# Interface mutations in a nanobody designed against a bacterial NIPSNAP domain-containing protein

Target, a bacterial NIPSNAP domain-containing protein (possibly a single domain of it): MPIQMRIYTINRGALDDFAKEWKKTIKPLREKLGFTIPAAWTLPSTNQFVWLIQYDGPKSWEDLDRAYFSHPDRLAMSPNPARHIARMEEYFMDPVT

Starting nanobody (VHH): EVQLVESGGRLVRTGGSLRLSCAASGFTFSKYLMGWFRQAPGKEREVVAAILPGDDTTTHASFVKGRFTISRDNAKNTVYLQMNSLKPEDTAVYYCAAELRNPDYGGYYLEYWGQGTQVTVSS

This is the structural model for those sequences.
Amino acid sequence: MPIQMRIYTINRGALDDFAKEWKKTIKPLREKLGFTIPAAWTLPSTNQFVWLIQYDGPKSWEDLDRAYFSHPDRLAMSPNPARHIARMEEYFMDPVT
Amino acid sequence: EVQLVESGGRLVRTGGSLRLSCAASGFTFSKYLMGWFRQAPGKEREVVAAILPGDDTTTHASFVKGRFTISRDNAKNTVYLQMNSLKPEDTAVYYCAAELRNPDYGGYYLEYWGQGTQVTVSS
């Protein structure tokens, strides 16, 4: 049941715009495809957007992620929200038990 | 310098066929998602088809209904759109696009567009 943390460094002045576009387009499409999004944050001091994405169903993460990136609704996002992203990092996380 | 150059757009009759080509240079072609988009006058640009890097999984817009096929030739750095059973509503400028998403080593996102090629389908 992996949870992935995604950390985006956003172009200066675009953090609020990215967060709005992410909430309107990226979040709903990810959820439609079977991902769960437990939380998301802006970090204004570093101009970053951080969010968690999870999938615990029977399909592979790789199959769902490829389905997202090739999805017609994702390709049709205009303007593309990713244009605001200067750098992205993704980490799968292990729970502390 | 990255360049995407579309070619093959022309006037064809309804029911005809046409193959568009997009020649790419300035990047490692096989690592990119390649896509075809179109824009008719007064309409928003819409996705036609995409082909993923790696295993070349393809996706096509629902309005294509099996009439168009995207393919790529990594040895020639070229993506194609085979268009069959053309209809007047397929009239548009067709654009090639390339996208790379690399989350490794600090990650980056790259997106490039061609200048387009005109396809006109007469009744």

The site comprised a largely helical stretch of the target from Arg66 to Arg83, including Phe69, Ser70, Leu75 and the loop residue Asn80, and continued into a strand at Ala86 to Met88. The starting nanobody met it with CDR2, CDR3 and part of the framework. Residues are numbered sequentially along each chain, not by an antibody scheme.

All structures and outcomes here are computed predictions, and none was checked by experiment. Each mutant was made from, and compared with, the best design so far, called the current lead.

## 1. P53T

The CDR2 mutant P53T ranked worse than the starting design. The backbone of Pro53 had formed a hydrogen bond with target Arg66, whereas the mutant could not be placed reliably on the target. Proline restricts backbone rotation and may have held the loop in a shape suited to that bond.

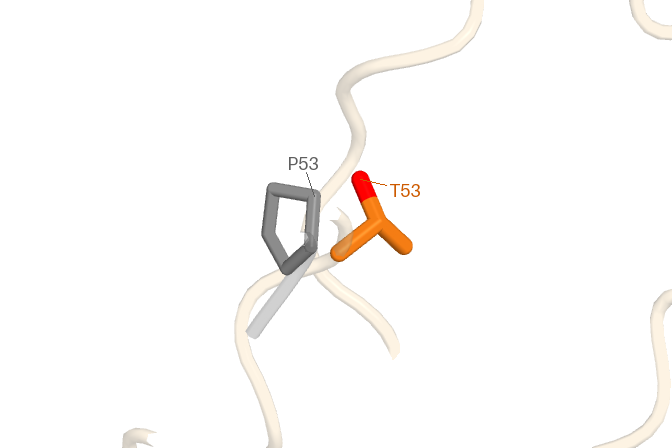
Close-up of P53T, with the old side chain gray and the new one orange; target residues, blue in other close-ups, are too distant to appear. Throughout, dashed lines are the polar contacts of just the one model drawn; some don't hold up in repeat predictions, and the text doesn't count them.

## 2. L52F

L52F, also in CDR2, was computed to be unfavorable. Leu52 had rested against target Arg66 and Ser70, and with phenylalanine the binding mode became uncertain. Both side chains are hydrophobic, so the larger, rigid ring was probably a poorer fit.

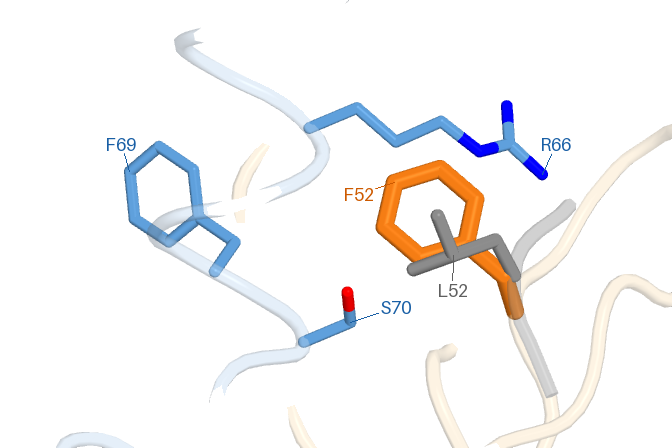
L52F with target Arg66, Phe69 and Ser70.

## 3. G106E

With G106E in CDR3, the design ranked worse. Gly106 had only grazed Arg87 and Met88 on the target strand, and the mutant gave no dependable complex. Although glutamate could in principle pair with arginine, the loop may have needed the small size or backbone freedom of glycine.

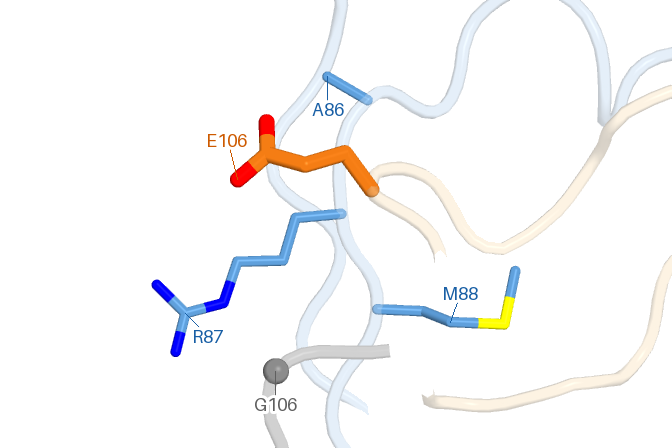
G106E overlaid on the lead's pose, with target Ala86, Arg87 and Met88.

## 4. E111L

The CDR3 mutation E111L ranked worse, leaving the starting design as the current lead. Glu111 had made a hydrogen bond to target Asn80, which a leucine side chain cannot do. Loss of this polar link may explain why the mutant had no well-defined position.

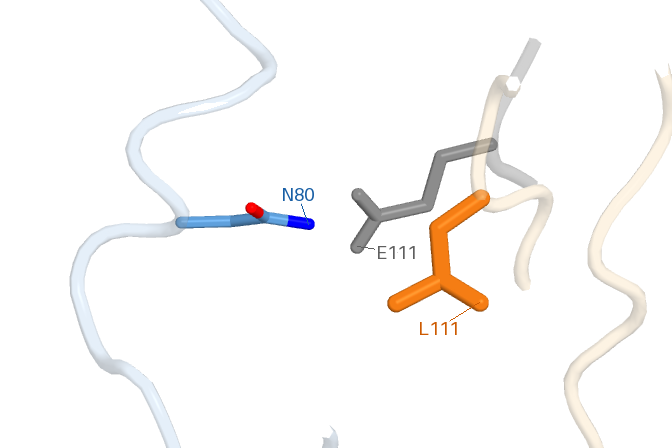
E111L beside target Asn80.

## 5. R101W

R101W in CDR3 was computed to be favorable, and the mutant became the current lead. Arg101 had contacted target Phe69 and Met88 and formed a salt bridge with Glu90, but it also lay near the positive charge of target Arg6. Trp101 kept Phe69 and Met88 and added Tyr8 and Ile85.

Relief of repulsion and broader hydrophobic packing plausibly outweighed the loss of the salt bridge. Framework contacts of Phe37 with target Leu75 and of Val47 with target Pro72 were also lost.

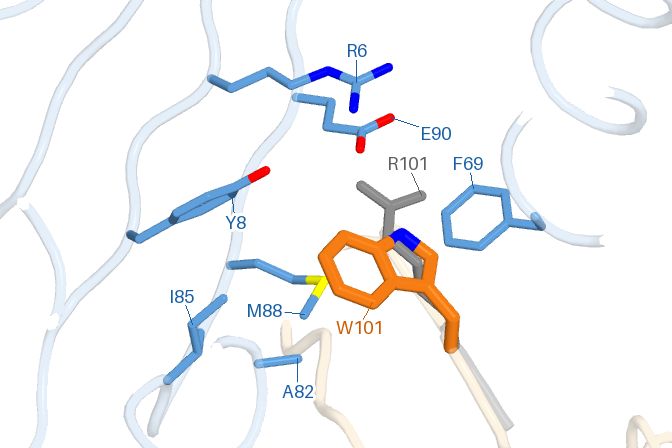
R101W among target Arg6, Tyr8, Phe69, Ile85, Met88 and Glu90.

## 6. Y105K and Y109F

Together, the CDR3 mutations Y105K and Y109F ranked better, and both were carried forward. Tyr105 had lacked a persistent partner, whereas Lys105 lay against target Ile85, as its long aliphatic stem allows. Phe109 retained the contact with target Ala82 but lost the hydrogen bond that tyrosine had made to Asn80.

The nanobody also shifted. Phe37 and Val47 regained target Leu75 and Pro72, Ala50 reached target Ser70, and Trp101 parted from target Tyr8, Ile85 and Met88. The gain could not be assigned to either mutation alone.

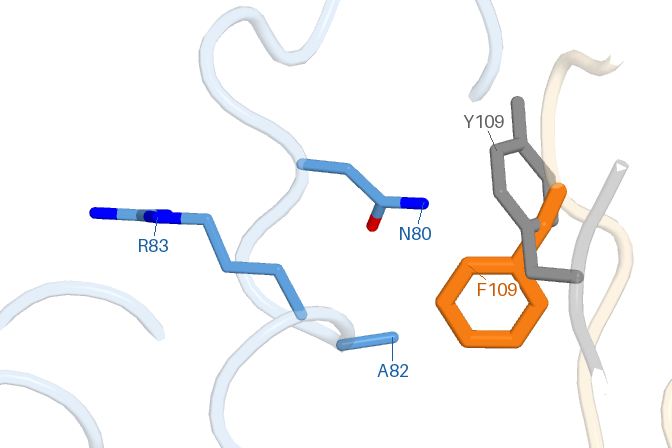
Y109F with target Asn80, Ala82 and Arg83, the previous binder overlaid on the new pose.

## 7. T59D

The CDR2 mutant T59D ranked better and replaced the current lead. Asp59 touched target Ser70, His71 and Pro72, as Thr59 had, but lacked its hydrogen bond to the Ser70 backbone. Elsewhere, Leu52 gained contact with target Phe69, and the backbone of Tyr108 formed a hydrogen bond to target Asn80. The local contacts did not explain the improvement, which may have been indirect.

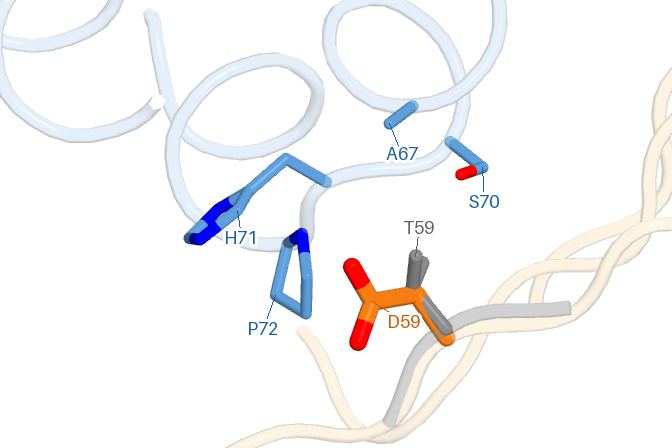
T59D with target Ala67, Ser70, His71 and Pro72.

## 8. L52D and T58S

Combining L52D and T58S in CDR2 was computed to be strongly unfavorable. Leu52 had nestled against target Arg66, Phe69 and Ser70, while Thr58 only brushed Ser70. No reliable arrangement emerged for the mutant. Placing a charge at a packed hydrophobic position was the likelier cause, although the mutations were not tested separately.

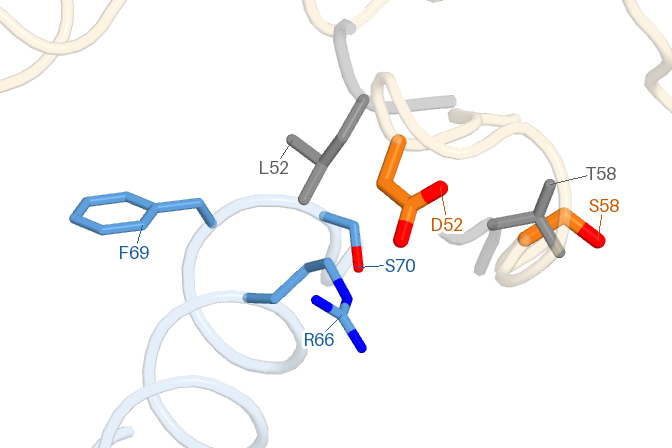
L52D and T58S with target Arg66, Phe69 and Ser70.

## 9. E99W

E99W in CDR3 ranked better and was retained in the current lead. It exchanged a salt bridge with target Arg74 for packing against Leu75. Binder Leu33 gained contacts with target Ser70 and Leu75, and framework Arg45 formed a hydrogen bond to target Ser78. Meanwhile, binder Phe37 and Ala50 lost Leu75, and Ala50 also lost Ser70. Covering the leucine with a large ring may have been worth more than an ion pair that competes with water.

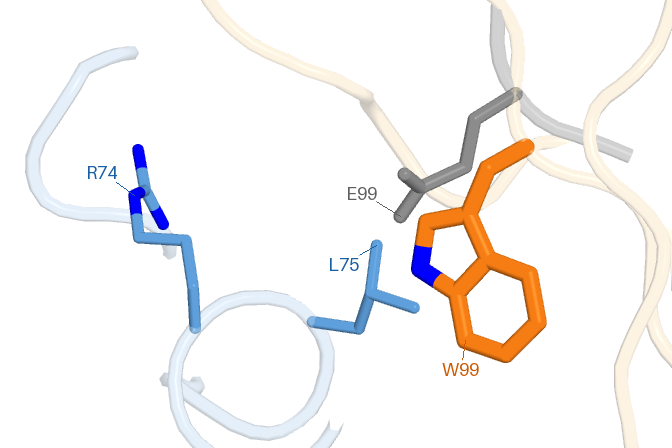
E99W beside target Arg74 and Leu75.

## 10. Y108V

The CDR3 mutant Y108V ranked far worse. Tyr108 had spanned target Phe69 and Leu75 while its backbone bonded to Asn80, and with valine the complex was poorly defined. A short, branched side chain probably could not bridge these hydrophobic residues.

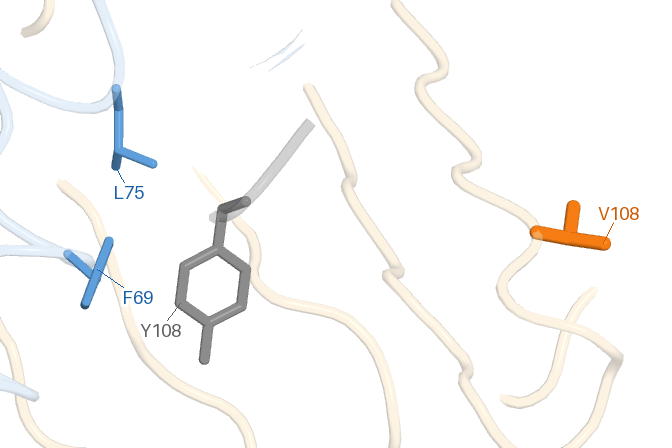
Y108V overlaid on the lead's pose, with target Phe69 and Leu75.

## 11. W101Y and K105Y

Pairing W101Y with K105Y in CDR3 was computed to be strongly unfavorable. Trp101 had leaned on target Phe69, but Tyr101 found no lasting contact. Lys105 had lain along target Ala82 and Ile85 and formed hydrogen bonds to the backbone of Arg83 and Ile85, whereas Tyr105 merely skimmed Phe69 and Met88. The salt bridge from binder Asp55 to target Arg66 also disappeared. Since both mutated positions lost interactions, either could have contributed.

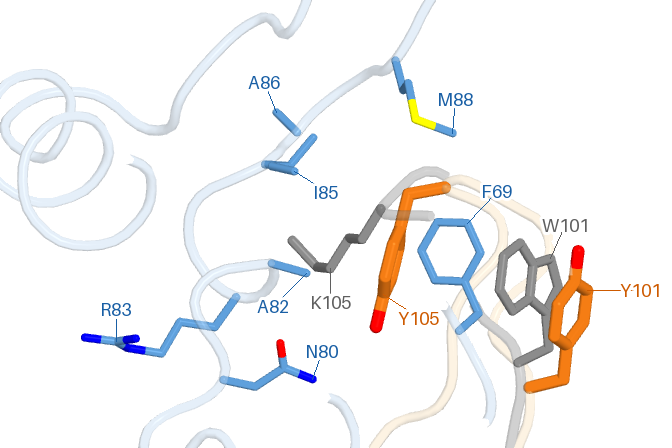
K105Y and W101Y with target residues including Phe69, Ala82, Arg83, Ile85 and Met88.

## 12. L33F and Y108F

With L33F in CDR1 and Y108F in CDR3, the design ranked far worse. Both original residues had touched target Leu75, with Leu33 also reaching Ser70 and Tyr108 reaching Phe69 and Asn80. The mutant's placement was too uncertain to interpret. Crowding at position 33, loss of the hydroxyl at 108, or both may have been responsible.

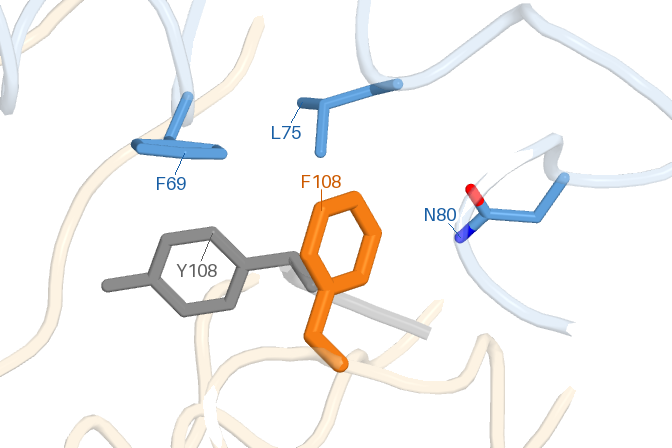
Y108F overlaid on the lead's pose, with target Phe69, Leu75 and Asn80.

## 13. W101L

W101L ranked far worse than the current lead. Trp101 had contacted target Phe69, and the leucine mutant yielded no trustworthy model of the complex. Hydrophobicity alone was apparently insufficient, suggesting that the reach and broad face of the indole ring mattered.

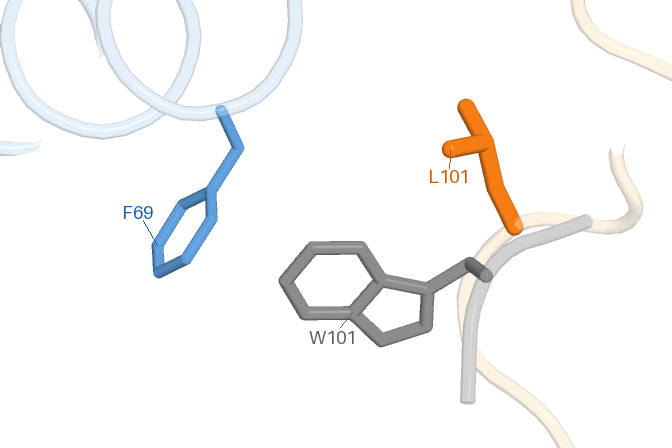
W101L overlaid on the lead's pose, with target Phe69.

## 14. G107F

The CDR3 mutation G107F was computed to be strongly unfavorable. Gly107 had made only marginal contact with target Phe69. Phe107 engaged Phe69, Asn80 and Ala82, and binder Tyr108 gained target Ser70. However, Lys105 lost its packing against target Ala82 and Ile85 and its hydrogen bond to the Arg83 backbone. The ring seemed to gain its contacts by displacing more valuable ones.

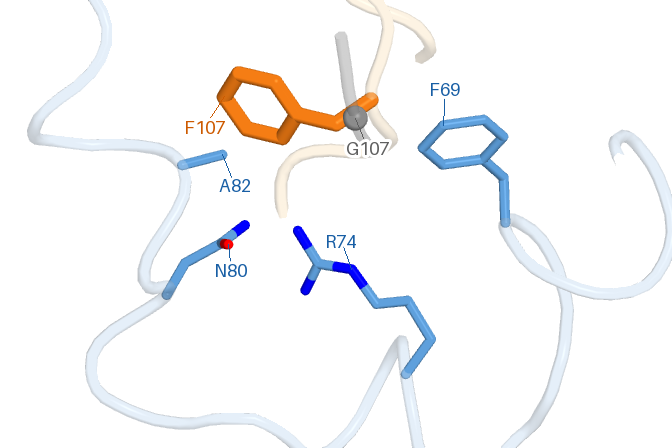
G107F with target Phe69, Arg74, Asn80 and Ala82.

## 15. G107Y

At the same position, G107Y ranked far worse. Where glycine had scarcely reached target Phe69, tyrosine met Phe69, Asn80 and Ala82, and Lys105 lost the same interactions as in G107F. The shared pattern pointed to ring bulk as the problem, with or without a hydroxyl.

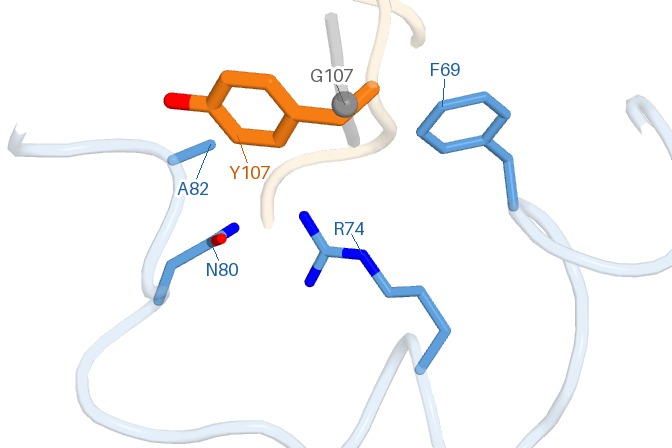
G107Y with target Phe69, Arg74, Asn80 and Ala82.

## 16. G107L and F109Y

The double mutant with G107L and F109Y ranked far worse, and the current lead was kept. Leu107 pressed against target Phe69, and Tyr108 gained target Ser70. Phe109 had covered target Asn80, Ala82 and Arg83, but Tyr109 had no consistent partner. Lys105 again lost target Ala82 and the Arg83 backbone bond, and Asp59 lost a hydrogen bond to target Ser70 present in the lead. This was consistent with a penalty for bulk at 107, although F109Y may have shared responsibility.

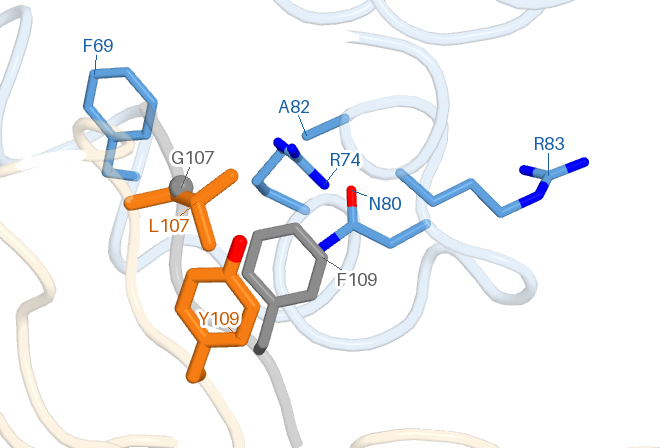
F109Y and G107L with target Phe69, Arg74, Asn80, Ala82 and Arg83.

## Final design

The best design was mutant 9, which carried T59D, E99W, R101W, Y105K and Y109F. It ranked far better than the start, and its interface was predicted with confidence.

Final sequence: EVQLVESGGRLVRTGGSLRLSCAASGFTFSKYLMGWFRQAPGKEREVVAAILPGDDTTDHASFVKGRFTISRDNAKNTVYLQMNSLKPEDTAVYYCAAWLWNPDKGGYFLEYWGQGTQVTVSS

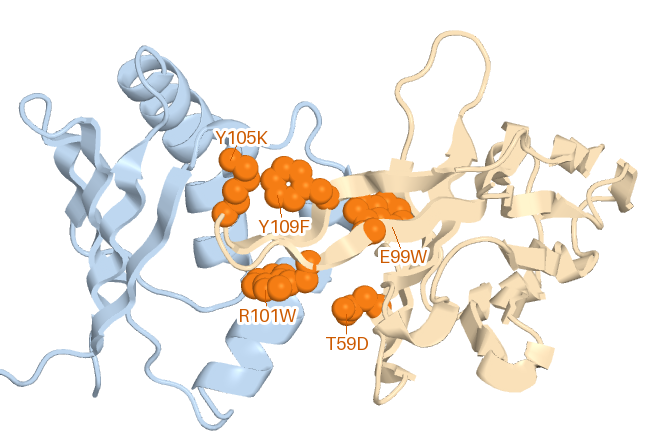
The final complex, with the target pale blue, the binder pale orange and side chains that differ from the start as orange spheres.

## What the predictions favored

The predictions favored hydrophobic, mostly aromatic cover for target Phe69 and Leu75. Binder Trp101 met Phe69, Trp99 and Leu33 met Leu75, and Tyr108 bridged the two. At both 99 and 101, tryptophan outranked a charged residue that made a salt bridge. Alongside, Lys105 bonded to the target backbone at Arg83 and Ile85, and Phe109 covered Asn80, Ala82 and Arg83, although these two mutations were favored only as a pair.

Polar links surrounded this center, joining binder Asp55 to target Arg66, Asp59 to Ser70, Arg45 to Ser78, and the Asp104 backbone to that of Met88. Binder Val47 and Leu52 added aliphatic packing near target Pro72 and Ser70, respectively.

In the binder, the predictions disfavored shrinking Trp101 or Tyr108 to aliphatic residues, replacing Pro53 with threonine or Glu111 with leucine, and placing a ring or, probably, a charge at 52. Glycine outranked every replacement tried at 106 and 107, even where a larger side chain made new contacts of its own.